Fitting a nanobody to a DUF4258 domain-containing protein

The site on this DUF4258 domain-containing protein from Micrococcales mixes nonpolar and aromatic side chains with histidines and charged groups, spread over strands, loops and helices. A binder must cover the oily patches without burying polar groups that then lack a partner. The structures and outcomes below were all computed, and no affinity measurement supports them.

Target sequence: MPIEWTTSAGKHKVPREDVLYAIANATGSEELQGHPGETTTVYVGHPHGQTDRYIEVIVAVRPPATLTIFHAMPLTDLYRHLI

Starting nanobody: DVQLVESGGGLVQAGGSLRLSCAASGFTFEDNNMYWGRQAPGKGREWVSGIYDGPDTKAYASSVKGRFTISRDNAKNTLYLQMNNLKPEDTALYYCVKEDNDDVITPSGDDSTYYWGQGTQVTVSS

Here is the predicted structure of the unmutated complex.
Amino acid sequence: MPIEWTTSAGKHKVPREDVLYAIANATGSEELQGHPGETTTVYVGHPHGQTDRYIEVIVAVRPPATLTIFHAMPLTDLYRHLI
Amino acid sequence: DVQLVESGGGLVQAGGSLRLSCAASGFTFEDNNMYWGRQAPGKGREWVSGIYDGPDTKAYASSVKGRFTISRDNAKNTLYLQMNNLKPEDTALYYCVKEDNDDVITPSGDDSTYYWGQGTQVTVSS
Repeated sequence: MPIEWTTSAGKHKVPREDVLYAIANATGSEELQGHPGETTTVYVGHPHGQTDRYIEVIVAVRPPATLTIFHAMPLTDLYRHLI
Repeated sequence: DVQLVESGGGLVQAGGSLRLSCAASGFTFEDNNMYWGRQAPGKGREWVSGIYDGPDTKAYASSVKGRFTISRDNAKNTLYLQMNNLKPEDTALYYCVKEDNDDVITPSGDDSTYYWGQGTQVTVSS
């Protein structure tokens, strides 16, 4: 599945490898309200295996096969329940 | 200077509705994630809702999902919170919140700086 990265995904300077690690090793996720025709999900996880810090990553999936990462930053309290 | 001025608070009976507004200035409003926070008497601040600068994406704390709707009008530099079916536990000082996003050249998630307005009081009687 091709992964697309928006400019907004890089806004908080989270390295792409950390973003992918957090998605793959997420401690929690939930669906958000987003654009019709897409499924929008927030993932919470560690940016790598050597830390107790968390990041949040928001991903939109548009059928049949487009995955877009448009938000990644240190964890906010909005998603602390997903730890 | 970043300025965030909240309005629209007041006293309302349970089950009622209020619409909060936040007039924003001093930054490029449309490029910023914006949030509502609140602080109930004797409690810490909590995040209520967020709206992102990407695809029209919105987030809500579980206690307000289905009752509150965040929105923004980028032409007017204004953030809104429509609050329906209000409950006494929604009583709080409500704040408009801007993330510090000067391109977040040095982001530190644990130490991120946020700009909070002065707040608008919402009081819900039973």

Numbering runs sequentially along each chain, and all replacements were in the binder. Of its three binding loops, CDR2 initially made the most varied contacts: Y52, T57 and A59 met the target's nonpolar and aromatic side chains, while D53 formed a salt bridge with target K11. Each mutant was built on the best design so far and compared with it.

The first mutant combined E to D at position 99 with Y to L at position 114, both in CDR3, and was predicted to impair binding. The shorter D99 kept the hydrogen bond to target H12 and met target M73, whereas L114 lost the tyrosine's faint contact with target M73 and T76. Either replacement could have been responsible.

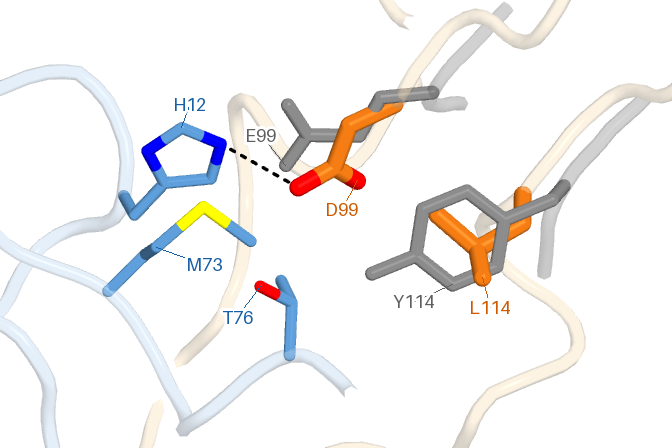
E to D at position 99 and Y to L at position 114 near target H12, M73 and T76, with old side chains gray, new ones orange and target residues blue. Only one of the repeated predictions is pictured each time, with dashes for its possible hydrogen bonds; the discussion ignores those that don't recur across predictions.

Replacing V with D at position 104 in CDR3 was predicted to be harmless. The valine had only grazed target K13, and the aspartate found no lasting partner. A nearby lysine did not guarantee a salt bridge.

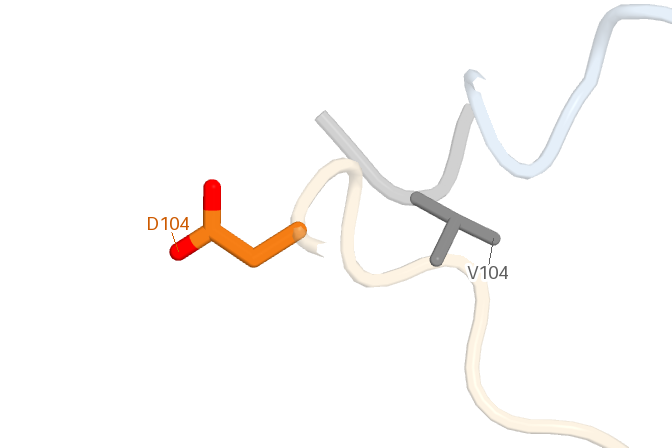
V to D at position 104, with the old binder laid onto the new pose and no target residue close enough to draw.

With K to H at position 58 in CDR2, predicted affinity fell. K58 had been hydrogen-bonded to target Q33, backbone to backbone, and the mutant could not be placed reliably. Histidine has the same backbone groups, so the contacts did not explain the decline.

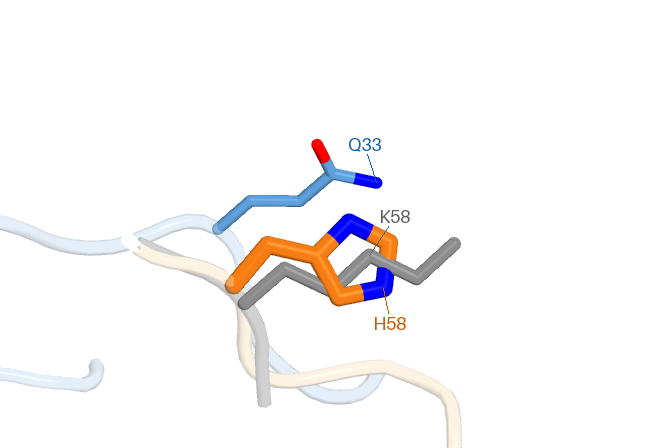
K to H at position 58, beside target Q33.

G to D at position 109 in CDR3 left predicted affinity about level. The glycine had brushed target P74, and the aspartate made no consistent contact, probably leaving its charge in water.

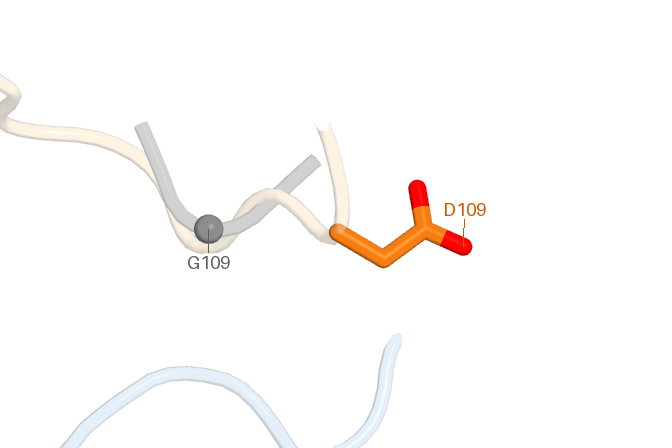
G to D at position 109, with the old binder laid onto the new pose and no target residue within drawing range.

Y to F at position 52 in CDR2 was expected to reduce affinity greatly. The tyrosine had rested against the target's strand residues I58 and H71 and hydrogen-bonded to target Y79. The mutant had no dependable binding pose. Since phenylalanine lacks only the hydroxyl, that group probably helped hold the ring in place.

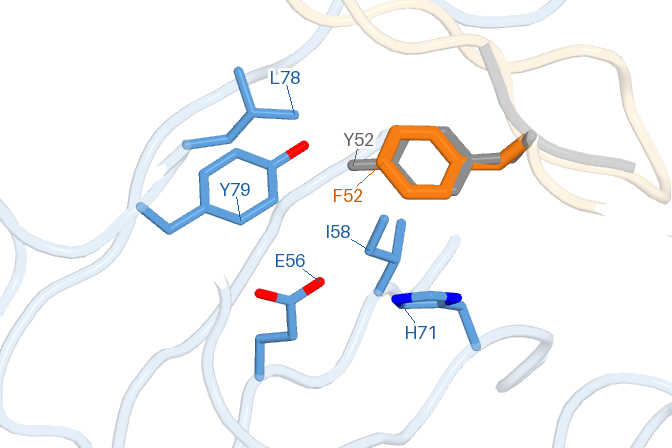
Y to F at position 52, among target E56, I58, H71, L78 and Y79.

In CDR1, N to D at position 33 made little difference to predicted binding. The asparagine had lightly touched target K11, H12 and H71, while the aspartate formed a salt bridge with K11 and a hydrogen bond with H71. The cost of stripping water from a charge may have offset these bonds.

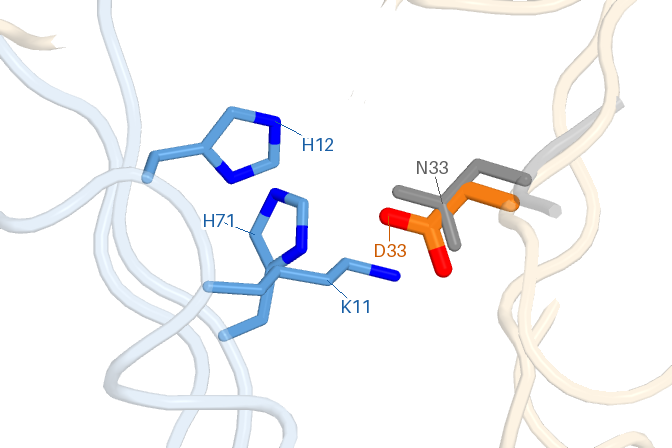
N to D at position 33, near target K11, H12 and H71.

P to H at position 55 in CDR2 was predicted to be neutral. The proline had no regular partner. The histidine lay against target H35 and F70 and made hydrogen bonds with target H35, through backbone, and E38. These additions brought no evident gain, perhaps because the loop lost proline's rigidity.

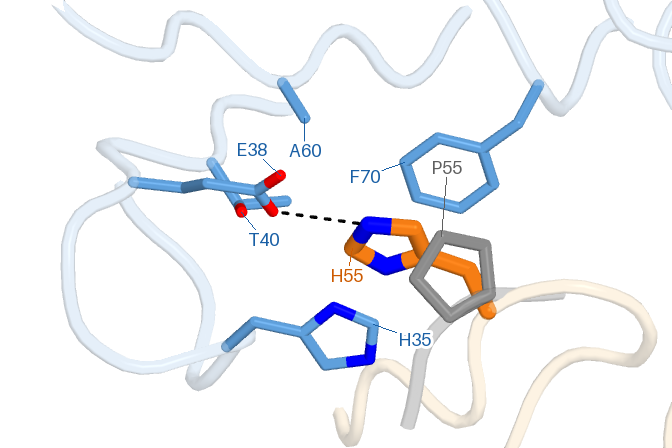
P to H at position 55, with target H35, E38, T40, A60 and F70.

After E to S at position 99 in CDR3, the nanobody was far less likely to bind, by the model. The glutamate had hydrogen-bonded to target H12, and the mutant's placement was uncertain. Serine is short and uncharged, so this spot, near target K11, seemed to need an acid with some reach.

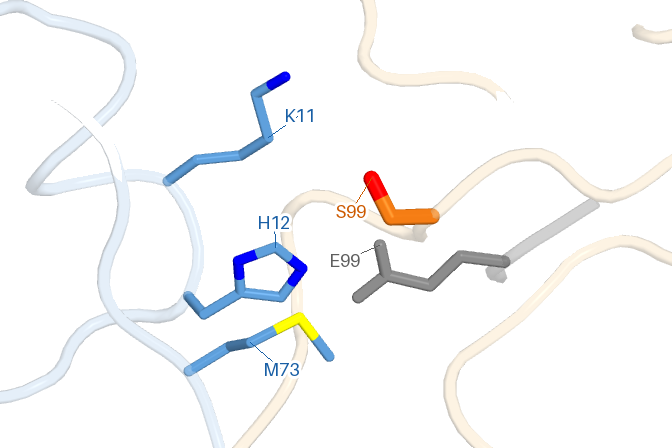
E to S at position 99, near target K11, H12 and M73.

Pairing Y to F at position 52 in CDR2 with G to F at position 109 in CDR3 was predicted to be very harmful. No trustworthy pose remained to compare with the old contacts of Y52 at target I58, H71 and Y79, or G109 near target P74. F52 alone had caused a similar decline, so F109 offered no rescue.

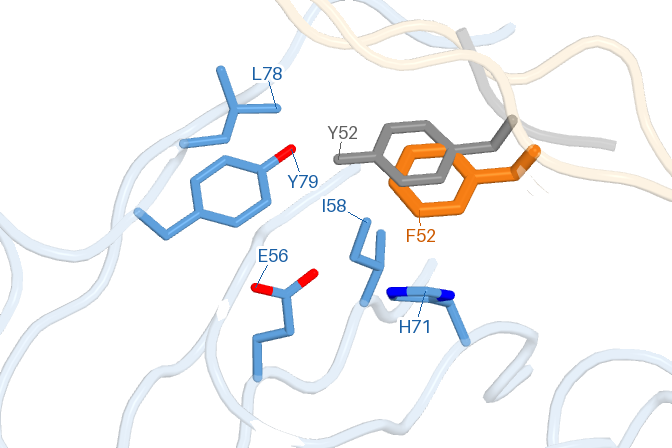
Y to F at position 52, among target E56, I58, H71, L78 and Y79.

Predicted affinity dropped with G to S at position 50 in CDR2. Both residues just reached target L78, but the mutant lost the contact between binder Y35 and that leucine. Even a small polar side chain may have crowded this nonpolar patch.

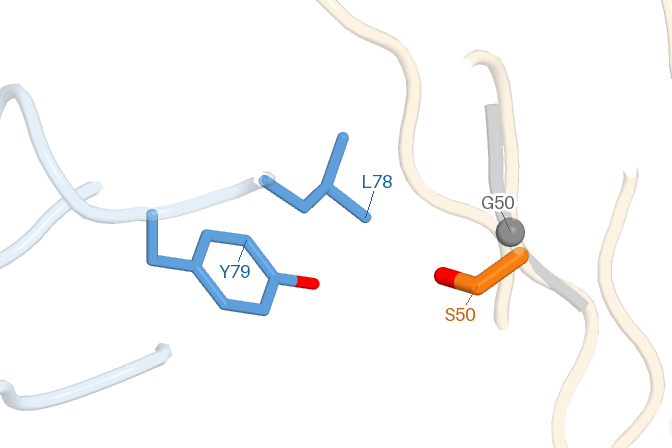
G to S at position 50, beside target L78 and Y79.

D to E at position 31 in CDR1, together with Y to D at position 52 in CDR2, was expected to reduce affinity sharply. D31 had made a backbone hydrogen bond with target K11, and Y52 had covered target I58 and H71. The mutant settled into no convincing pose. Trading that ring for a charge was the likelier cause, though neither replacement was tested alone.

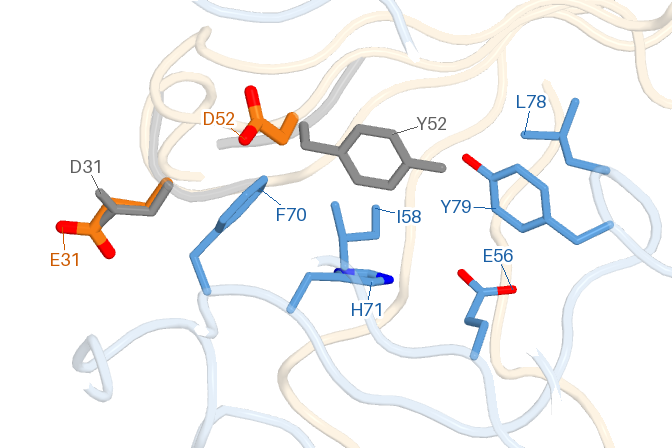
Y to D at position 52 and D to E at position 31, laid onto the earlier design's pose, with target I58, F70, H71 and Y79.

G to Y at position 54 in CDR2 was expected to enhance affinity greatly. The glycine had made no lasting contact. The tyrosine lay across target E38, A60 and F70 and hydrogen-bonded to E38, while binder P55 and D56 gained contact with target H35 and P36, respectively. The ring apparently covered vacant nonpolar strand surface while offering its hydroxyl to the acid alongside. This mutant became the best design so far.

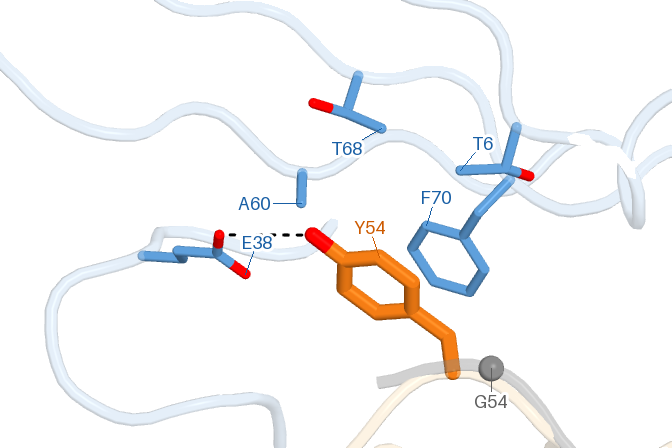
G to Y at position 54, with target T6, E38, A60, T68 and F70.

Two CDR2 replacements, G to F at position 50 and Y to F at position 52, were predicted to impair binding severely. F50 reached target T76 and L78, where glycine had hardly touched L78. F52 still met target I58 and H71 and added F70, but lacked the hydrogen bond to Y79. The binder shifted, separating its N33, Y35 and W47 from target H71, L78 and D77, respectively. Crowding at position 50 may have compounded the missing hydroxyl.

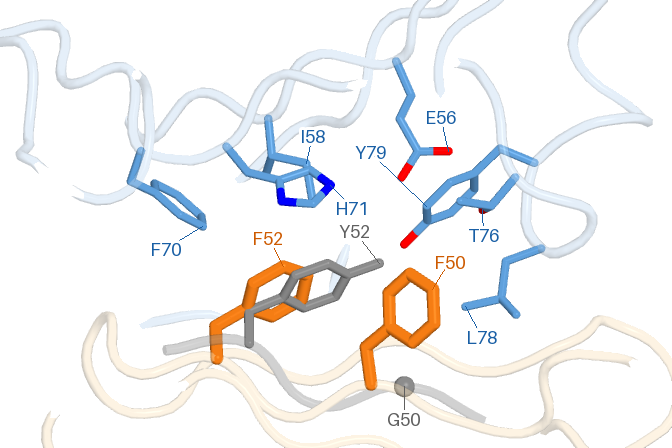
Y to F at position 52 and G to F at position 50, with target I58, F70, H71, T76, L78 and Y79.

Predicted affinity rose with I to Y at position 105 and Y to F at position 114, both in CDR3. The isoleucine had no stable contact, but Y105 nestled against target V14, P15, P47, I55 and P74, a nonpolar cluster suited to a ring, and paired its backbone with that of target H12. F114 firmed up a faint contact with target M73, and binder G109 gained a backbone hydrogen bond with target R53. Y105 looked the larger contributor, but the replacements were not separated. Both were carried forward, with Y54, in the new best design so far.

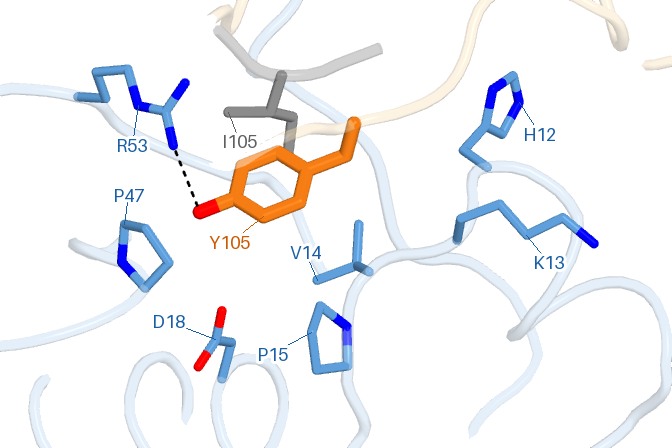
I to Y at position 105, with the old binder laid onto the new pose, near target H12, V14, P15, P47 and R53.

P to R at position 55 in CDR2 had little effect on predicted affinity. Arginine kept the proline's contact with target H35, added a hydrogen bond to it and formed a salt bridge with target E38. However, it approached the like charge of target R62, and binder D56 lost its hold on target H35 and P36. Gains and losses plausibly cancelled.

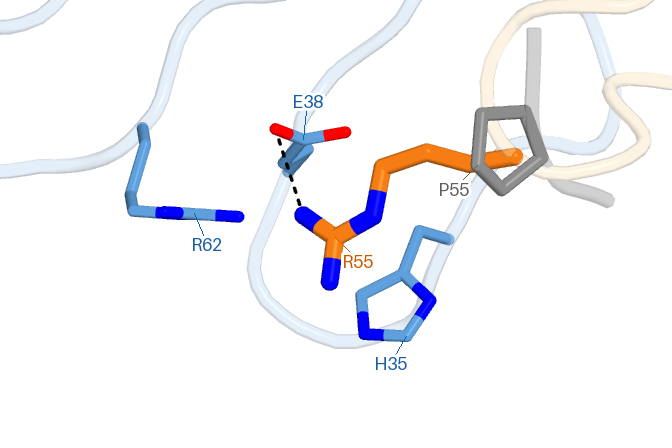
P to R at position 55, near target H35, E38 and R62.

The mutant with Y to D at position 52 in CDR2 and D to Y at position 110 in CDR3 was much less likely to bind, by the model. D52 touched target F70 and hydrogen-bonded to H71, but gave up the tyrosine's contacts with I58 and Y79. Y110 met target P74, where the aspartate had skimmed R53. Binder D111 gained a salt bridge with target R53, while binder Y54 lost target A60. Earlier results pointed to position 52 as the probable cause.

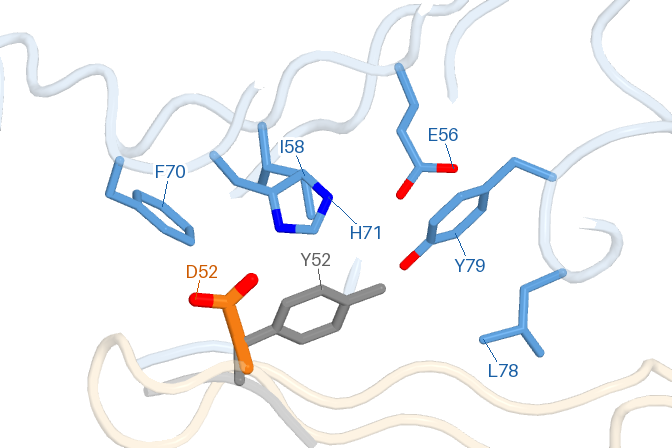
Y to D at position 52, among target E56, I58, F70, H71, L78 and Y79.

N to L at position 33 in CDR1, combined with Y to Q at position 105 in CDR3, was predicted to be harmful. Leucine could not keep the hydrogen bond that N33 by then made with target H71. Glutamine only brushed target K13, R53 and P74, leaving the nonpolar cluster and the backbone bond to H12. This supported a role for the ring, although L33 may have shared the blame.

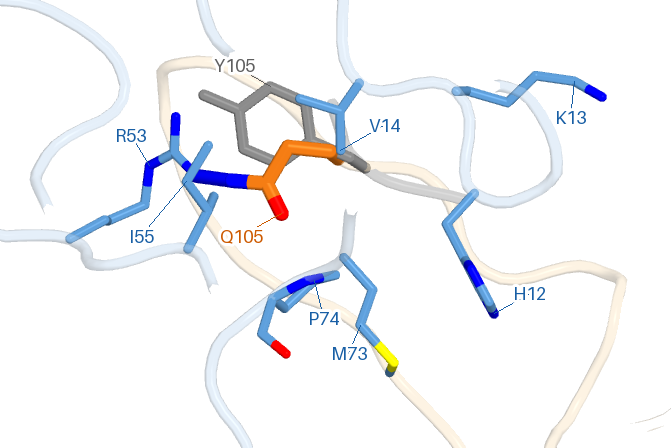
Y to Q at position 105, near target H12, K13, V14, R53, I55, M73 and P74.

A to I at position 59 in CDR2 brought a steep fall in predicted affinity. Isoleucine kept the alanine's contact with target Y79 and added L78. Elsewhere, binder D110 gained a salt bridge with target R53, but binder P55, D56 and G109 lost contacts with target H35, P36 and R53, respectively. The branched side chain may have levered the binder out of its fit.

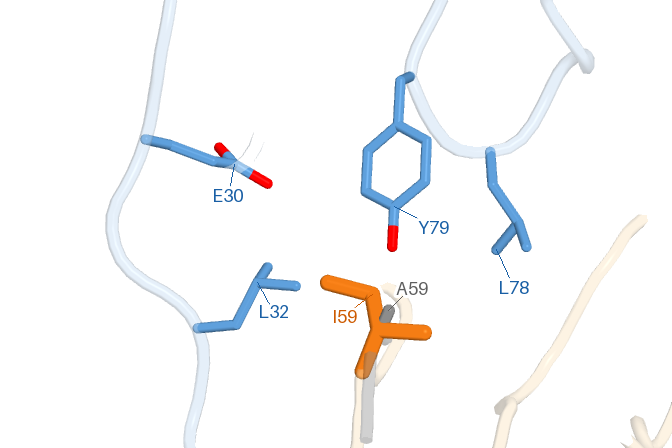
A to I at position 59, with target E30, L32, L78 and Y79.

T to Y at position 106 and D to A at position 110, both in CDR3, were together predicted to be harmless. Old and new residues alike only skirted target R53, with Y106 also grazing target H48, suggesting that both positions lay at the rim. Binder Y105 lost its backbone bond to target H12 without apparent cost.

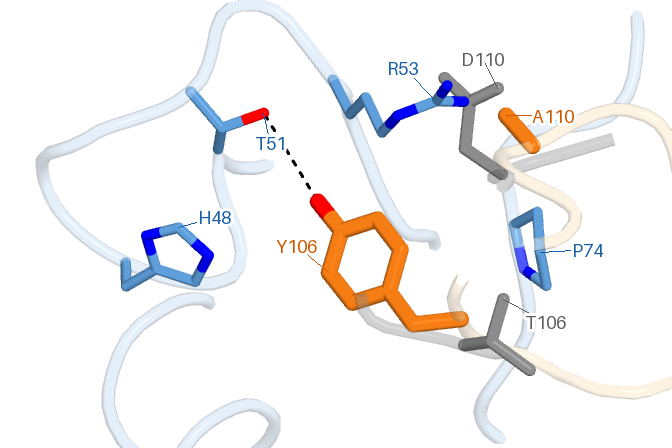
T to Y at position 106 and D to A at position 110, near target H48, T51, R53 and P74.

The best design overall carried G to Y at position 54, I to Y at position 105 and Y to F at position 114. It had a confidently modelled interface and was predicted to bind far better than the starting nanobody.

Final nanobody: DVQLVESGGGLVQAGGSLRLSCAASGFTFEDNNMYWGRQAPGKGREWVSGIYDYPDTKAYASSVKGRFTISRDNAKNTLYLQMNNLKPEDTALYYCVKEDNDDVYTPSGDDSTFYWGQGTQVTVSS

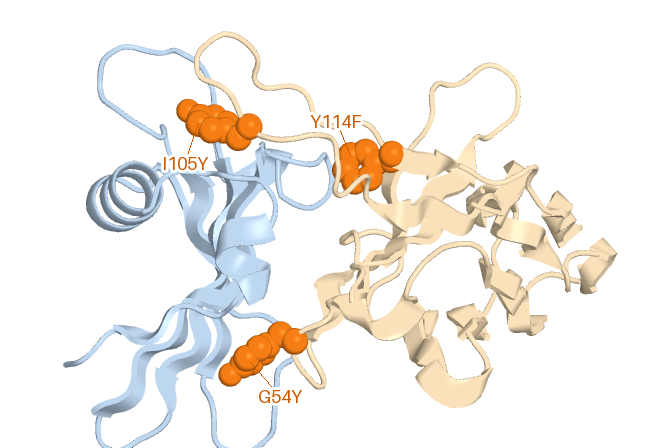
The final complex, with the target pale blue, the binder pale orange and side chains that differ from the start as orange spheres.

For this target, the predictions favored aromatic rings on nonpolar patches, with polar partners at their edges. Binder Y52 belonged against target I58 and H71, hydrogen-bonded to Y79, and binder Y54 over target A60 and F70, hydrogen-bonded to E38. Binder Y105 on the cluster around target V14 and P74 was favored jointly with F114 on target M73. Glutamate at binder position 99 suited target K11 and H12, and lysine was preferred to histidine at position 58.

The predictions argued against removing the hydroxyl of Y52, trading the acid at position 99 for serine, or enlarging G50 or A59, where the binder seemed to need small residues to sit against target L78 and Y79. Extra hydrogen bonds or salt bridges at binder positions 33 and 55 brought no predicted gain, nor did the replacements tried at 104, 106, 109 and 110.